The target is a bacterial DUF1987 domain-containing protein.

Target sequence: MDNLDITATETTPEIKFDFSNHHFLFGGESYPEHSDEFYRPILESIQQYSQNDSNEPATFVFKLTYFNSSSARVLMKLFELIDEMGENREINVEWHYHEEDDTMEEFGEDFSDDIENANFKLMSYSDD

Starting nanobody, numbered sequentially along the chain: EVQLVESGGGLVQPGGSLRLSCAASGRTDSIRLMGWYRQAPGKGRELVAGISYKGGRTGYADSVKGRFTISRDNAKNTLYLQMNSLRPEDTAVYYCAFSTGPATVGQPFEADYWGQGTLVTVSS

Co-folded model of the target and the binder:
Amino acid sequence: MDNLDITATETTPEIKFDFSNHHFLFGGESYPEHSDEFYRPILESIQQYSQNDSNEPATFVFKLTYFNSSSARVLMKLFELIDEMGENREINVEWHYHEEDDTMEEFGEDFSDDIENANFKLMSYSDD
Amino acid sequence: EVQLVESGGGLVQPGGSLRLSCAASGRTDSIRLMGWYRQAPGKGRELVAGISYKGGRTGYADSVKGRFTISRDNAKNTLYLQMNSLRPEDTAVYYCAFSTGPATVGQPFEADYWGQGTLVTVSS
Repeated sequence: MDNLDITATETTPEIKFDFSNHHFLFGGESYPEHSDEFYRPILESIQQYSQNDSNEPATFVFKLTYFNSSSARVLMKLFELIDEMGENREINVEWHYHEEDDTMEEFGEDFSDDIENANFKLMSYSDD
Repeated sequence: EVQLVESGGGLVQPGGSLRLSCAASGRTDSIRLMGWYRQAPGKGRELVAGISYKGGRTGYADSVKGRFTISRDNAKNTLYLQMNSLRPEDTAVYYCAFSTGPATVGQPFEADYWGQGTLVTVSS
């Protein structure tokens, strides 16, 4: 599979998927006008990746600073796919949030409540 | 599809207590967040309290902290609001609201399902 690189815009996150190194980055803000259209190729690429017979650990890194409700629902579907992959291989999820951002921390806690088969870690950061 | 029915409203004197219930029926397996809203005459709806379905995390509006307690019984598909030390300004129609999307418990959320409301009147 070719790597997926989508440059962030004011309303859409950076997407950087390195399939050969099993590393998946989501960064920035997400409030696209049409969330389903923006995320469709992203979800399809993860679905296709999930069908590979790799035993290598995979890491999904979330450095989102804002997202609207439609993006949050897509994230729910994404975490469902990630959790399904974790049934058969090691999957690590990193949810990064600013230490003063209680709202982003709570979203991480909410998403982690649904995860049974992956290592979900909430990771605070500071401005330094 | 989820249907919500509130009960427990009524007339009470200042300083009194009421317990509201919200019975949910239908497919509740996708519910992630539950909450109580209220609407006083001539005002918009405001969030009173929220609780997450799985983790049981709770949040409250500042005006009710320490007086109101949200709880749920997921086995019975029932949401509760214990209201103590009631004040005349708590007079409102109270609505339960359920959401299938992620949201924080202390902030207004986009509800997918609403009940019909139950009236609480606090008057001497």

All structures and outcomes here are a computational model's view of the interface, not laboratory measurements.

## Trial 1: R57M

R57, in the binder's CDR2 loop, forms salt bridges with target E109, D110 and D113. The binder carrying R57M is predicted to underperform the starting design, and the model cannot place it reliably. Methionine is long but uncharged, so the likely cost is the attraction to this acidic patch. R57 stays.

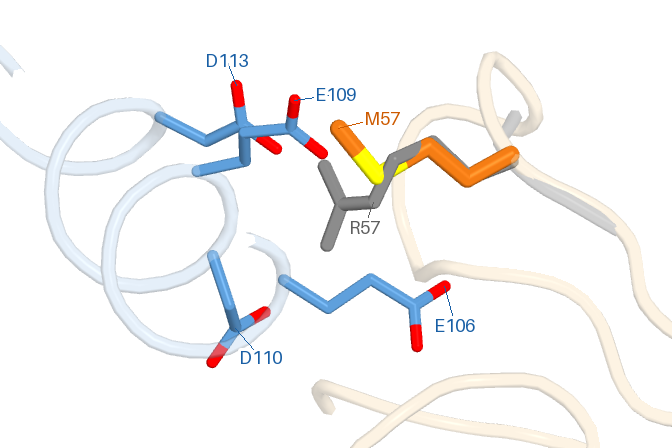
R57M laid onto the earlier design's pose, with the old side chain gray, the new one orange, and target E106, E109, D110 and D113 blue. Dashes in these pictures mark polar contacts in a single prediction; the text follows the consensus of the predictions, so the two can differ.

## Trial 2: T104P

Binder T104, in CDR3, rests against target T103, E106 and F107. T104P strengthens predicted binding and is carried forward. Proline keeps only the F107 contact, while binder Q107 gains a hydrogen bond to target T103. Because proline restricts the backbone, it may hold the loop in a shape that suits the site.

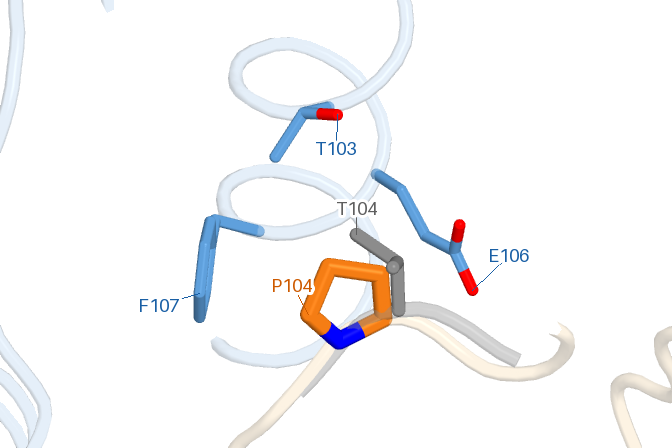
T104P beside target T103, E106 and F107.

## Trial 3: P104V/E110D

In CDR3, P104 lies against target F107, and binder E110 hydrogen bonds to target S69. The computed verdict on P104V/E110D is strongly destabilizing for binding, and no dependable pose emerges. Valine may loosen the loop, or the shorter aspartate may fit poorly, but the pair cannot tell us which matters.

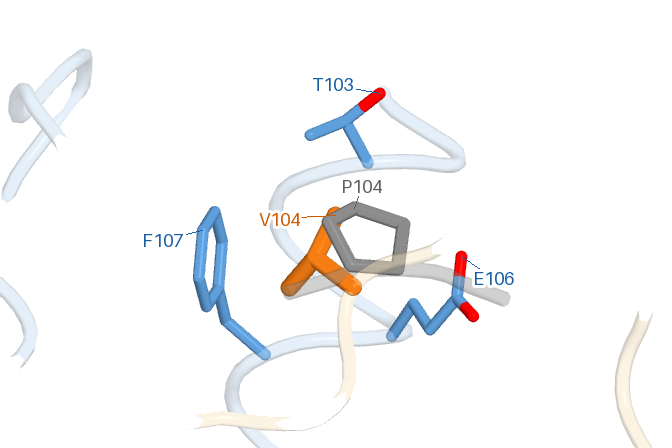
P104V with target T103, E106 and F107.

## Trial 4: Q107L

Q107, in CDR3, hydrogen bonds to target T103. The Q107L form of the binder is expected to grip less tightly than the best design so far. Leucine only grazes T103, although binder P104 now contacts that residue. The added packing probably fails to repay the lost hydrogen bond.

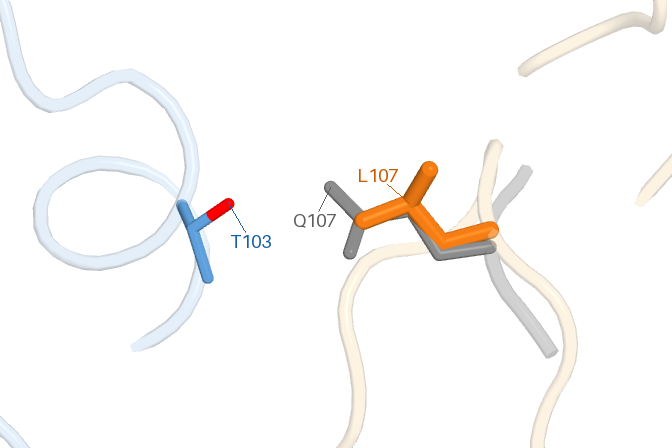
Q107L next to target T103.

## Trial 5: R32Q/R57Q

R32, in CDR1, lies against target M76 and forms salt bridges with D110 and D114, while binder R57 pairs with target E106, D110 and D113. Predicted binding under R32Q/R57Q is severely impaired, with no reliable placement. Glutamine can hydrogen bond but has no charge, which suggests that polarity alone is not enough at one or both positions.

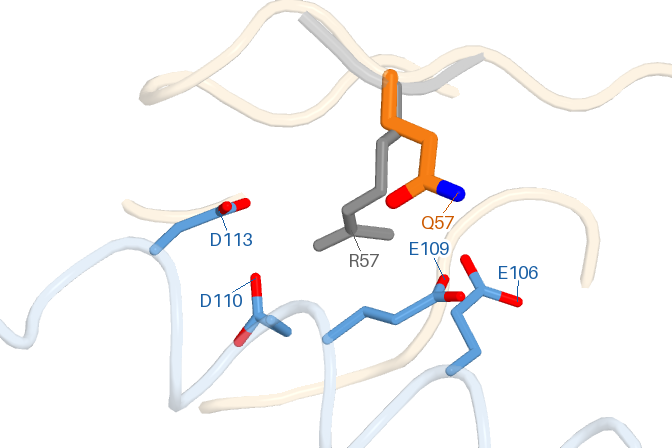
R57Q laid onto the earlier design's pose, with target E106, E109, D110 and D113.

## Trial 6: Y53R

Y53, in CDR2, makes no consistent contact with the target. The binder carrying Y53R is predicted to underperform the best design so far. Arginine finds no steady partner either, though binder K54 gains a hydrogen bond to the backbone of target D113. The contacts do not explain the decline.

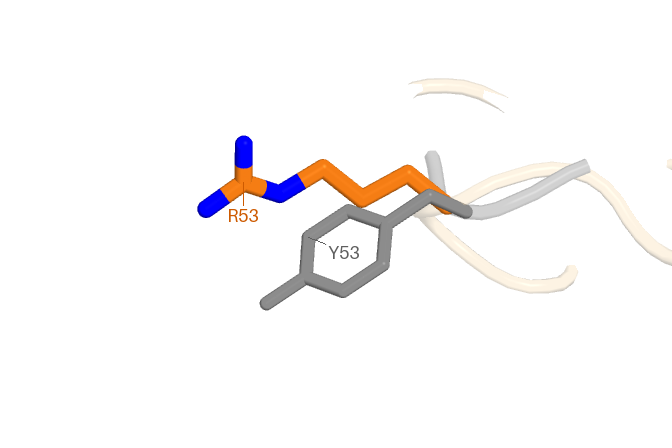
Y53R, with no target residue near enough to draw.

## Trial 7: K54A

K54, in CDR2, leans on target D113. K54A weakens modelled binding. Alanine only brushes target D113 and D114, and the likely loss is lysine's reach or its charge, which can attract nearby acids even without a salt bridge.

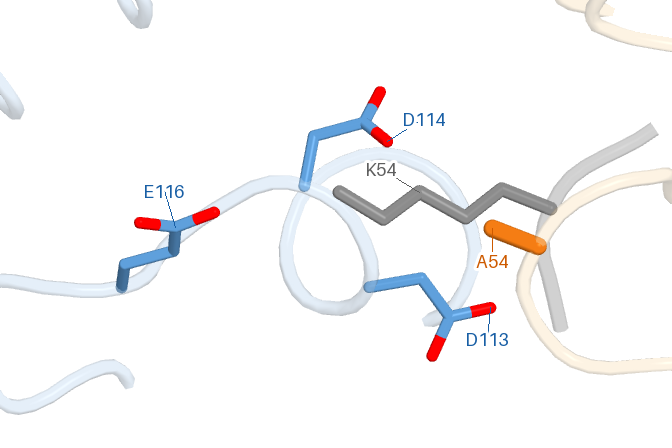
K54A near target D113, D114 and E116.

## Trial 8: S52H/G106R

Neither S52 in CDR2 nor G106 in CDR3 touches the target consistently. The computed verdict on S52H/G106R is stabilizing for binding, and both mutations join T104P.

H52 sits against target E106 and D110 and hydrogen bonds to the latter. Binder R57 gains a salt bridge to target E109 but stops packing against D110. The new R106 has no steady partner, though its charge may suit the acidic surface, so either mutation could be responsible.

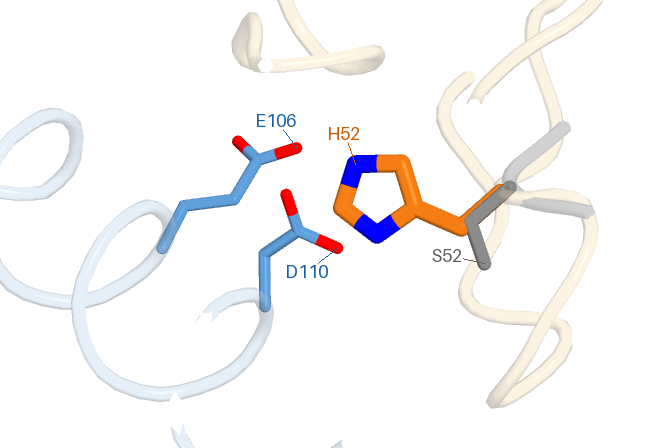
S52H with target E106 and D110.

## Trial 9: R32I/D112N

Binder R32 contacts target M76 and pairs with D110 and D114, while D112 in CDR3 forms a salt bridge with target R73. The R32I/D112N form is predicted to grip far less tightly, and its pose is uncertain. Both replacements are neutral, so lost charge pairing is the probable cause, though their shares are unknown.

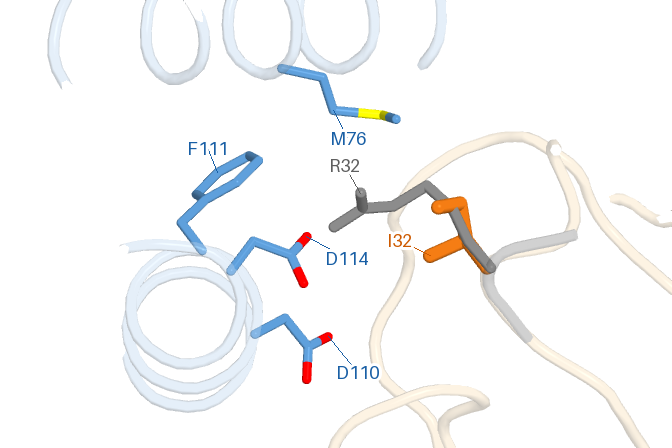
R32I among target M76, D110, F111 and D114.

## Trial 10: P102W/P104Y

P102, in CDR3, nestles among target A72, R73, M76, F107 and F111, and binder P104 also touches F107. Modelled binding under P102W/P104Y is greatly impaired, with no trustworthy pose. Although this patch is largely hydrophobic, the aromatic rings may be too big for it, and removing two prolines may also relax the loop.

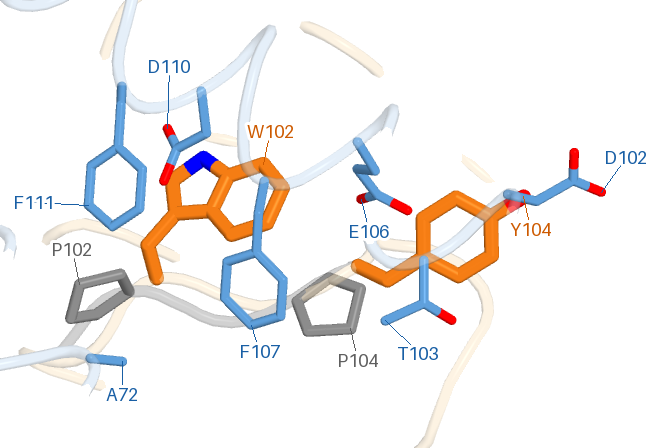
P102W/P104Y laid onto the earlier design's pose, with target residues including A72, T103, F107 and F111.

## Trial 11: G55S

G55, in CDR2, just skims target D113. The binder carrying G55S is predicted to fall far short of the best design so far. Serine touches D113 and hydrogen bonds to it, while binder Q107 loses its bond to target T103. That exchange hardly explains so large a drop. The loop may need a backbone conformation that only glycine adopts easily.

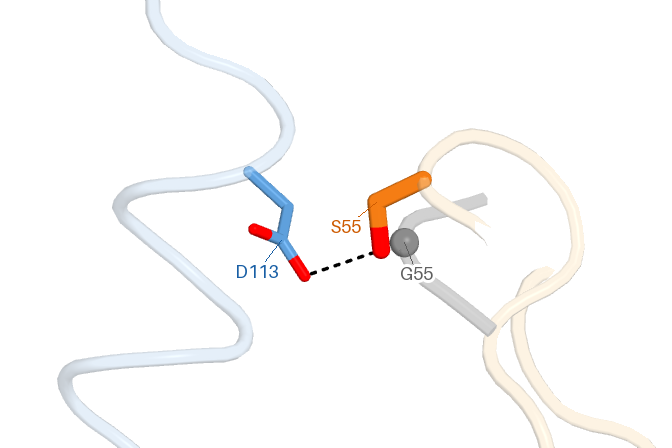
G55S beside target D113.

## Trial 12: H52R/T100D

Binder H52 contacts target E106 and hydrogen bonds to D110, and T100 in CDR3 hydrogen bonds to target R73. H52R/T100D sharply weakens predicted binding.

Yet salt bridges appear from binder R52 to target D110, binder D100 to target R73, and binder R106 to target E106. These contacts do not account for the result. One possibility is that stripping water from the new charges costs more than pairing them returns.

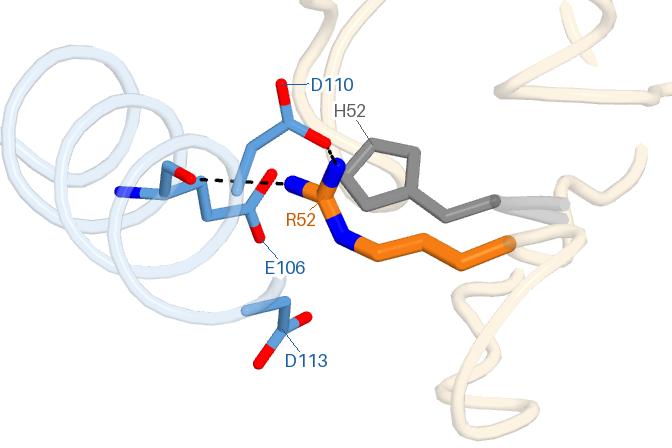
H52R with target E106, D110 and D113.

## Trial 13: A103G

A103, in CDR3, lightly touches target E106 and F107. The model judges A103G stabilizing for binding, and it is carried forward.

The glycine backbone hydrogen bonds to target D110. Binder R32 now presses against D110 and bonds to its backbone, and binder R106 gains a salt bridge to target E106. Removing the methyl group plausibly lets the loop settle more snugly against the target helix.

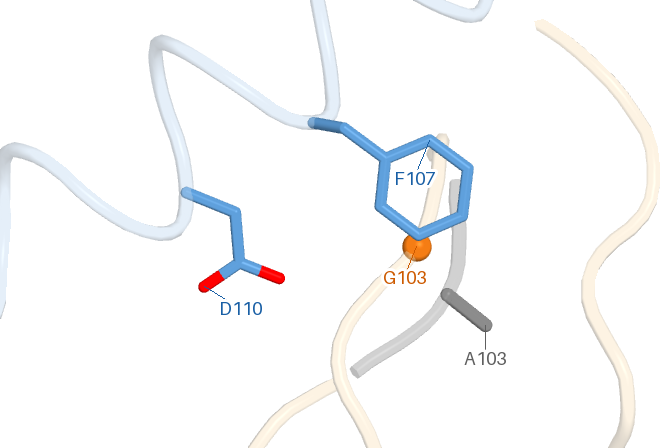
A103G near target F107 and D110.

## Trial 14: G55R/R106Q

Binder G55 grazes target D113. Binder R106 lies along target E106, makes a backbone hydrogen bond to it, and forms salt bridges with both E106 and E109. The G55R/R106Q form is expected to grip much less tightly.

R55 pairs with target D113, but Q106 holds no steady contact, and binder R32 loses its packing and backbone bond with target D110. Losing the R106 salt bridges may hurt, and G55S suggests that replacing the glycine may too.

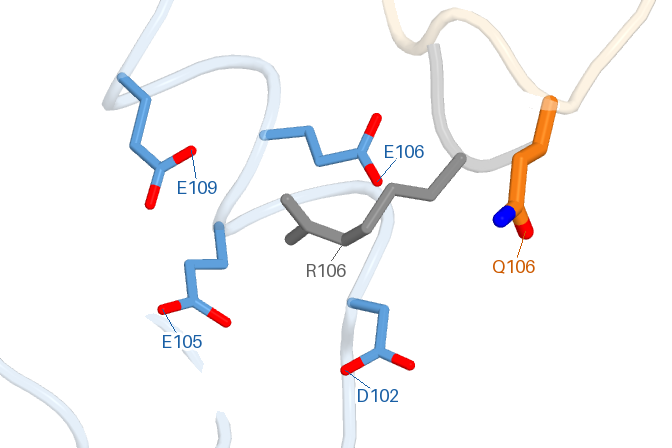
R106Q with target D102, E105, E106 and E109.

## Trial 15: E110L

Binder E110 hydrogen bonds to target S69. Predicted binding under E110L is roughly preserved, and the mutation is not carried forward. Leucine only skims S69, and binder R57 loses its salt bridge to target E109. The bond to S69 therefore seems to contribute little.

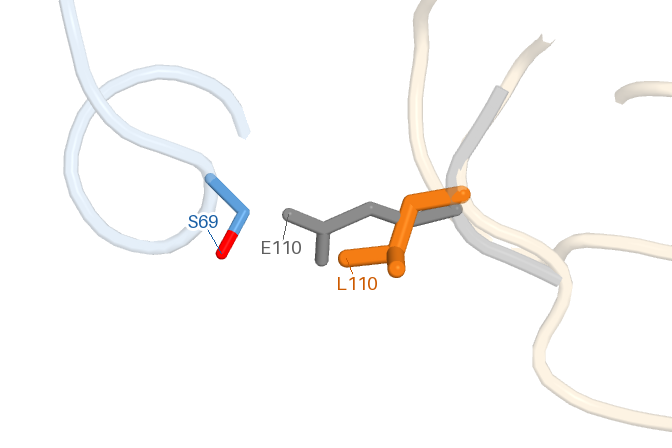
E110L next to target S69.

## Trial 16: K54H

Binder K54 now makes only glancing contact with target D113 and D114. The binder carrying K54H is predicted to underperform the best design so far. Histidine, shorter and mostly neutral, keeps no steady contact. As with K54A, this suggests that a long, positive side chain helps here.

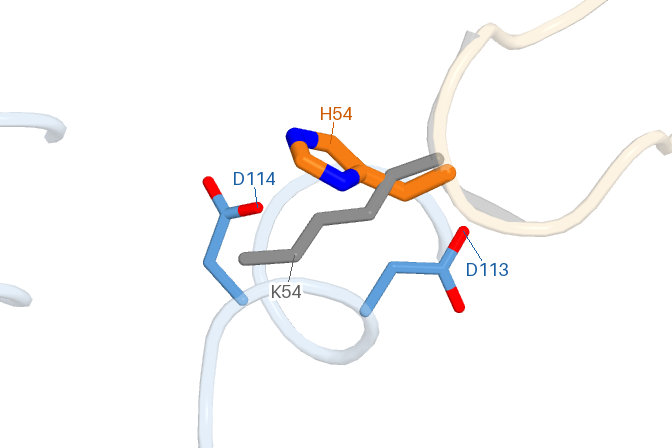
K54H near target D113 and D114.

## Trial 17: G101Y/P102D

In CDR3, G101 brushes target R73 and M76, and binder P102 sits against target A72, M76, F107, D110 and F111. G101Y/P102D greatly weakens computed binding and leaves the pose unresolved. Aspartate would bring a negative charge into a hydrophobic patch beside target D110, and tyrosine may crowd the loop. Either could explain the loss.

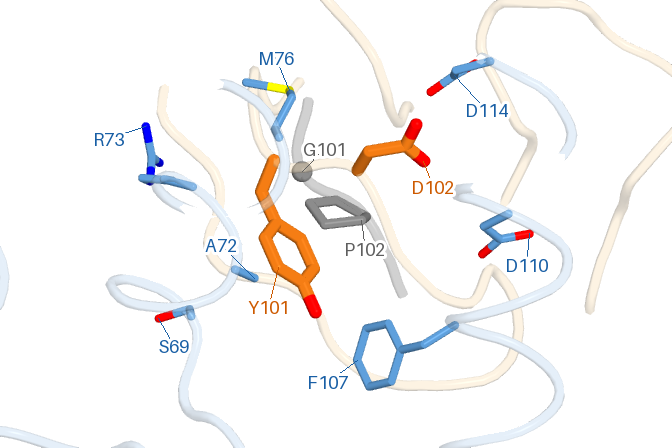
G101Y/P102D with target residues including A72, R73, M76, F107 and D110.

## The resulting design

The best design overall carries S52H/A103G/T104P/G106R. It is predicted to bind far better than the starting nanobody, and its interface is modelled with moderate confidence.

Final sequence: EVQLVESGGGLVQPGGSLRLSCAASGRTDSIRLMGWYRQAPGKGRELVAGIHYKGGRTGYADSVKGRFTISRDNAKNTLYLQMNSLRPEDTAVYYCAFSTGPGPVRQPFEADYWGQGTLVTVSS

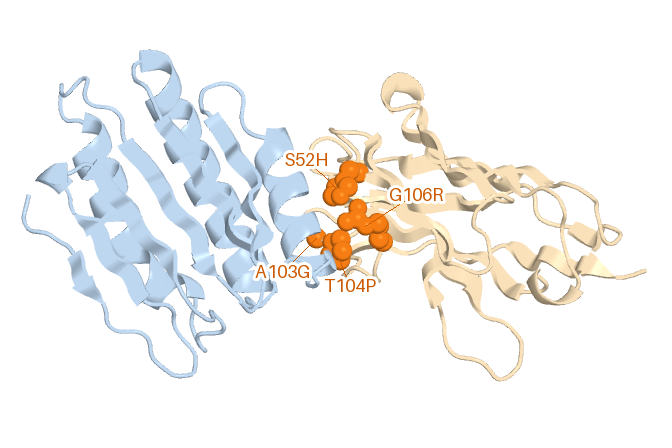
The whole final complex, with the target pale blue, the binder pale orange, and side chains that differ from the start as orange spheres.

## What this target wants from a binder

The target offers a helical surface where an acidic stretch (E106, E109, D110, D113 and D114) borders a hydrophobic patch (A72, M76, F107 and F111). The predictions favor meeting the acids with binder arginines at 32, 57 and 106, supported by K54 and H52. Single mutations back R57 and K54, whereas the others are tested only in pairs.

Against the hydrophobic patch, they favor a compact CDR3, with P102 in the middle, G103 bonding through its backbone to target D110, and P104 on target F107. Polar binder residues complete the interface: T100 and D112 engage target R73, and glutamine is preferred to leucine at 107. Binder position 110 tolerates leucine.

The predictions argue against neutralizing the binder's arginines, putting bulky or acidic residues in and around P102, or replacing G55. They also discourage adding charge indiscriminately, since Y53R lowers predicted binding, and H52R/T100D does so despite its new salt bridges.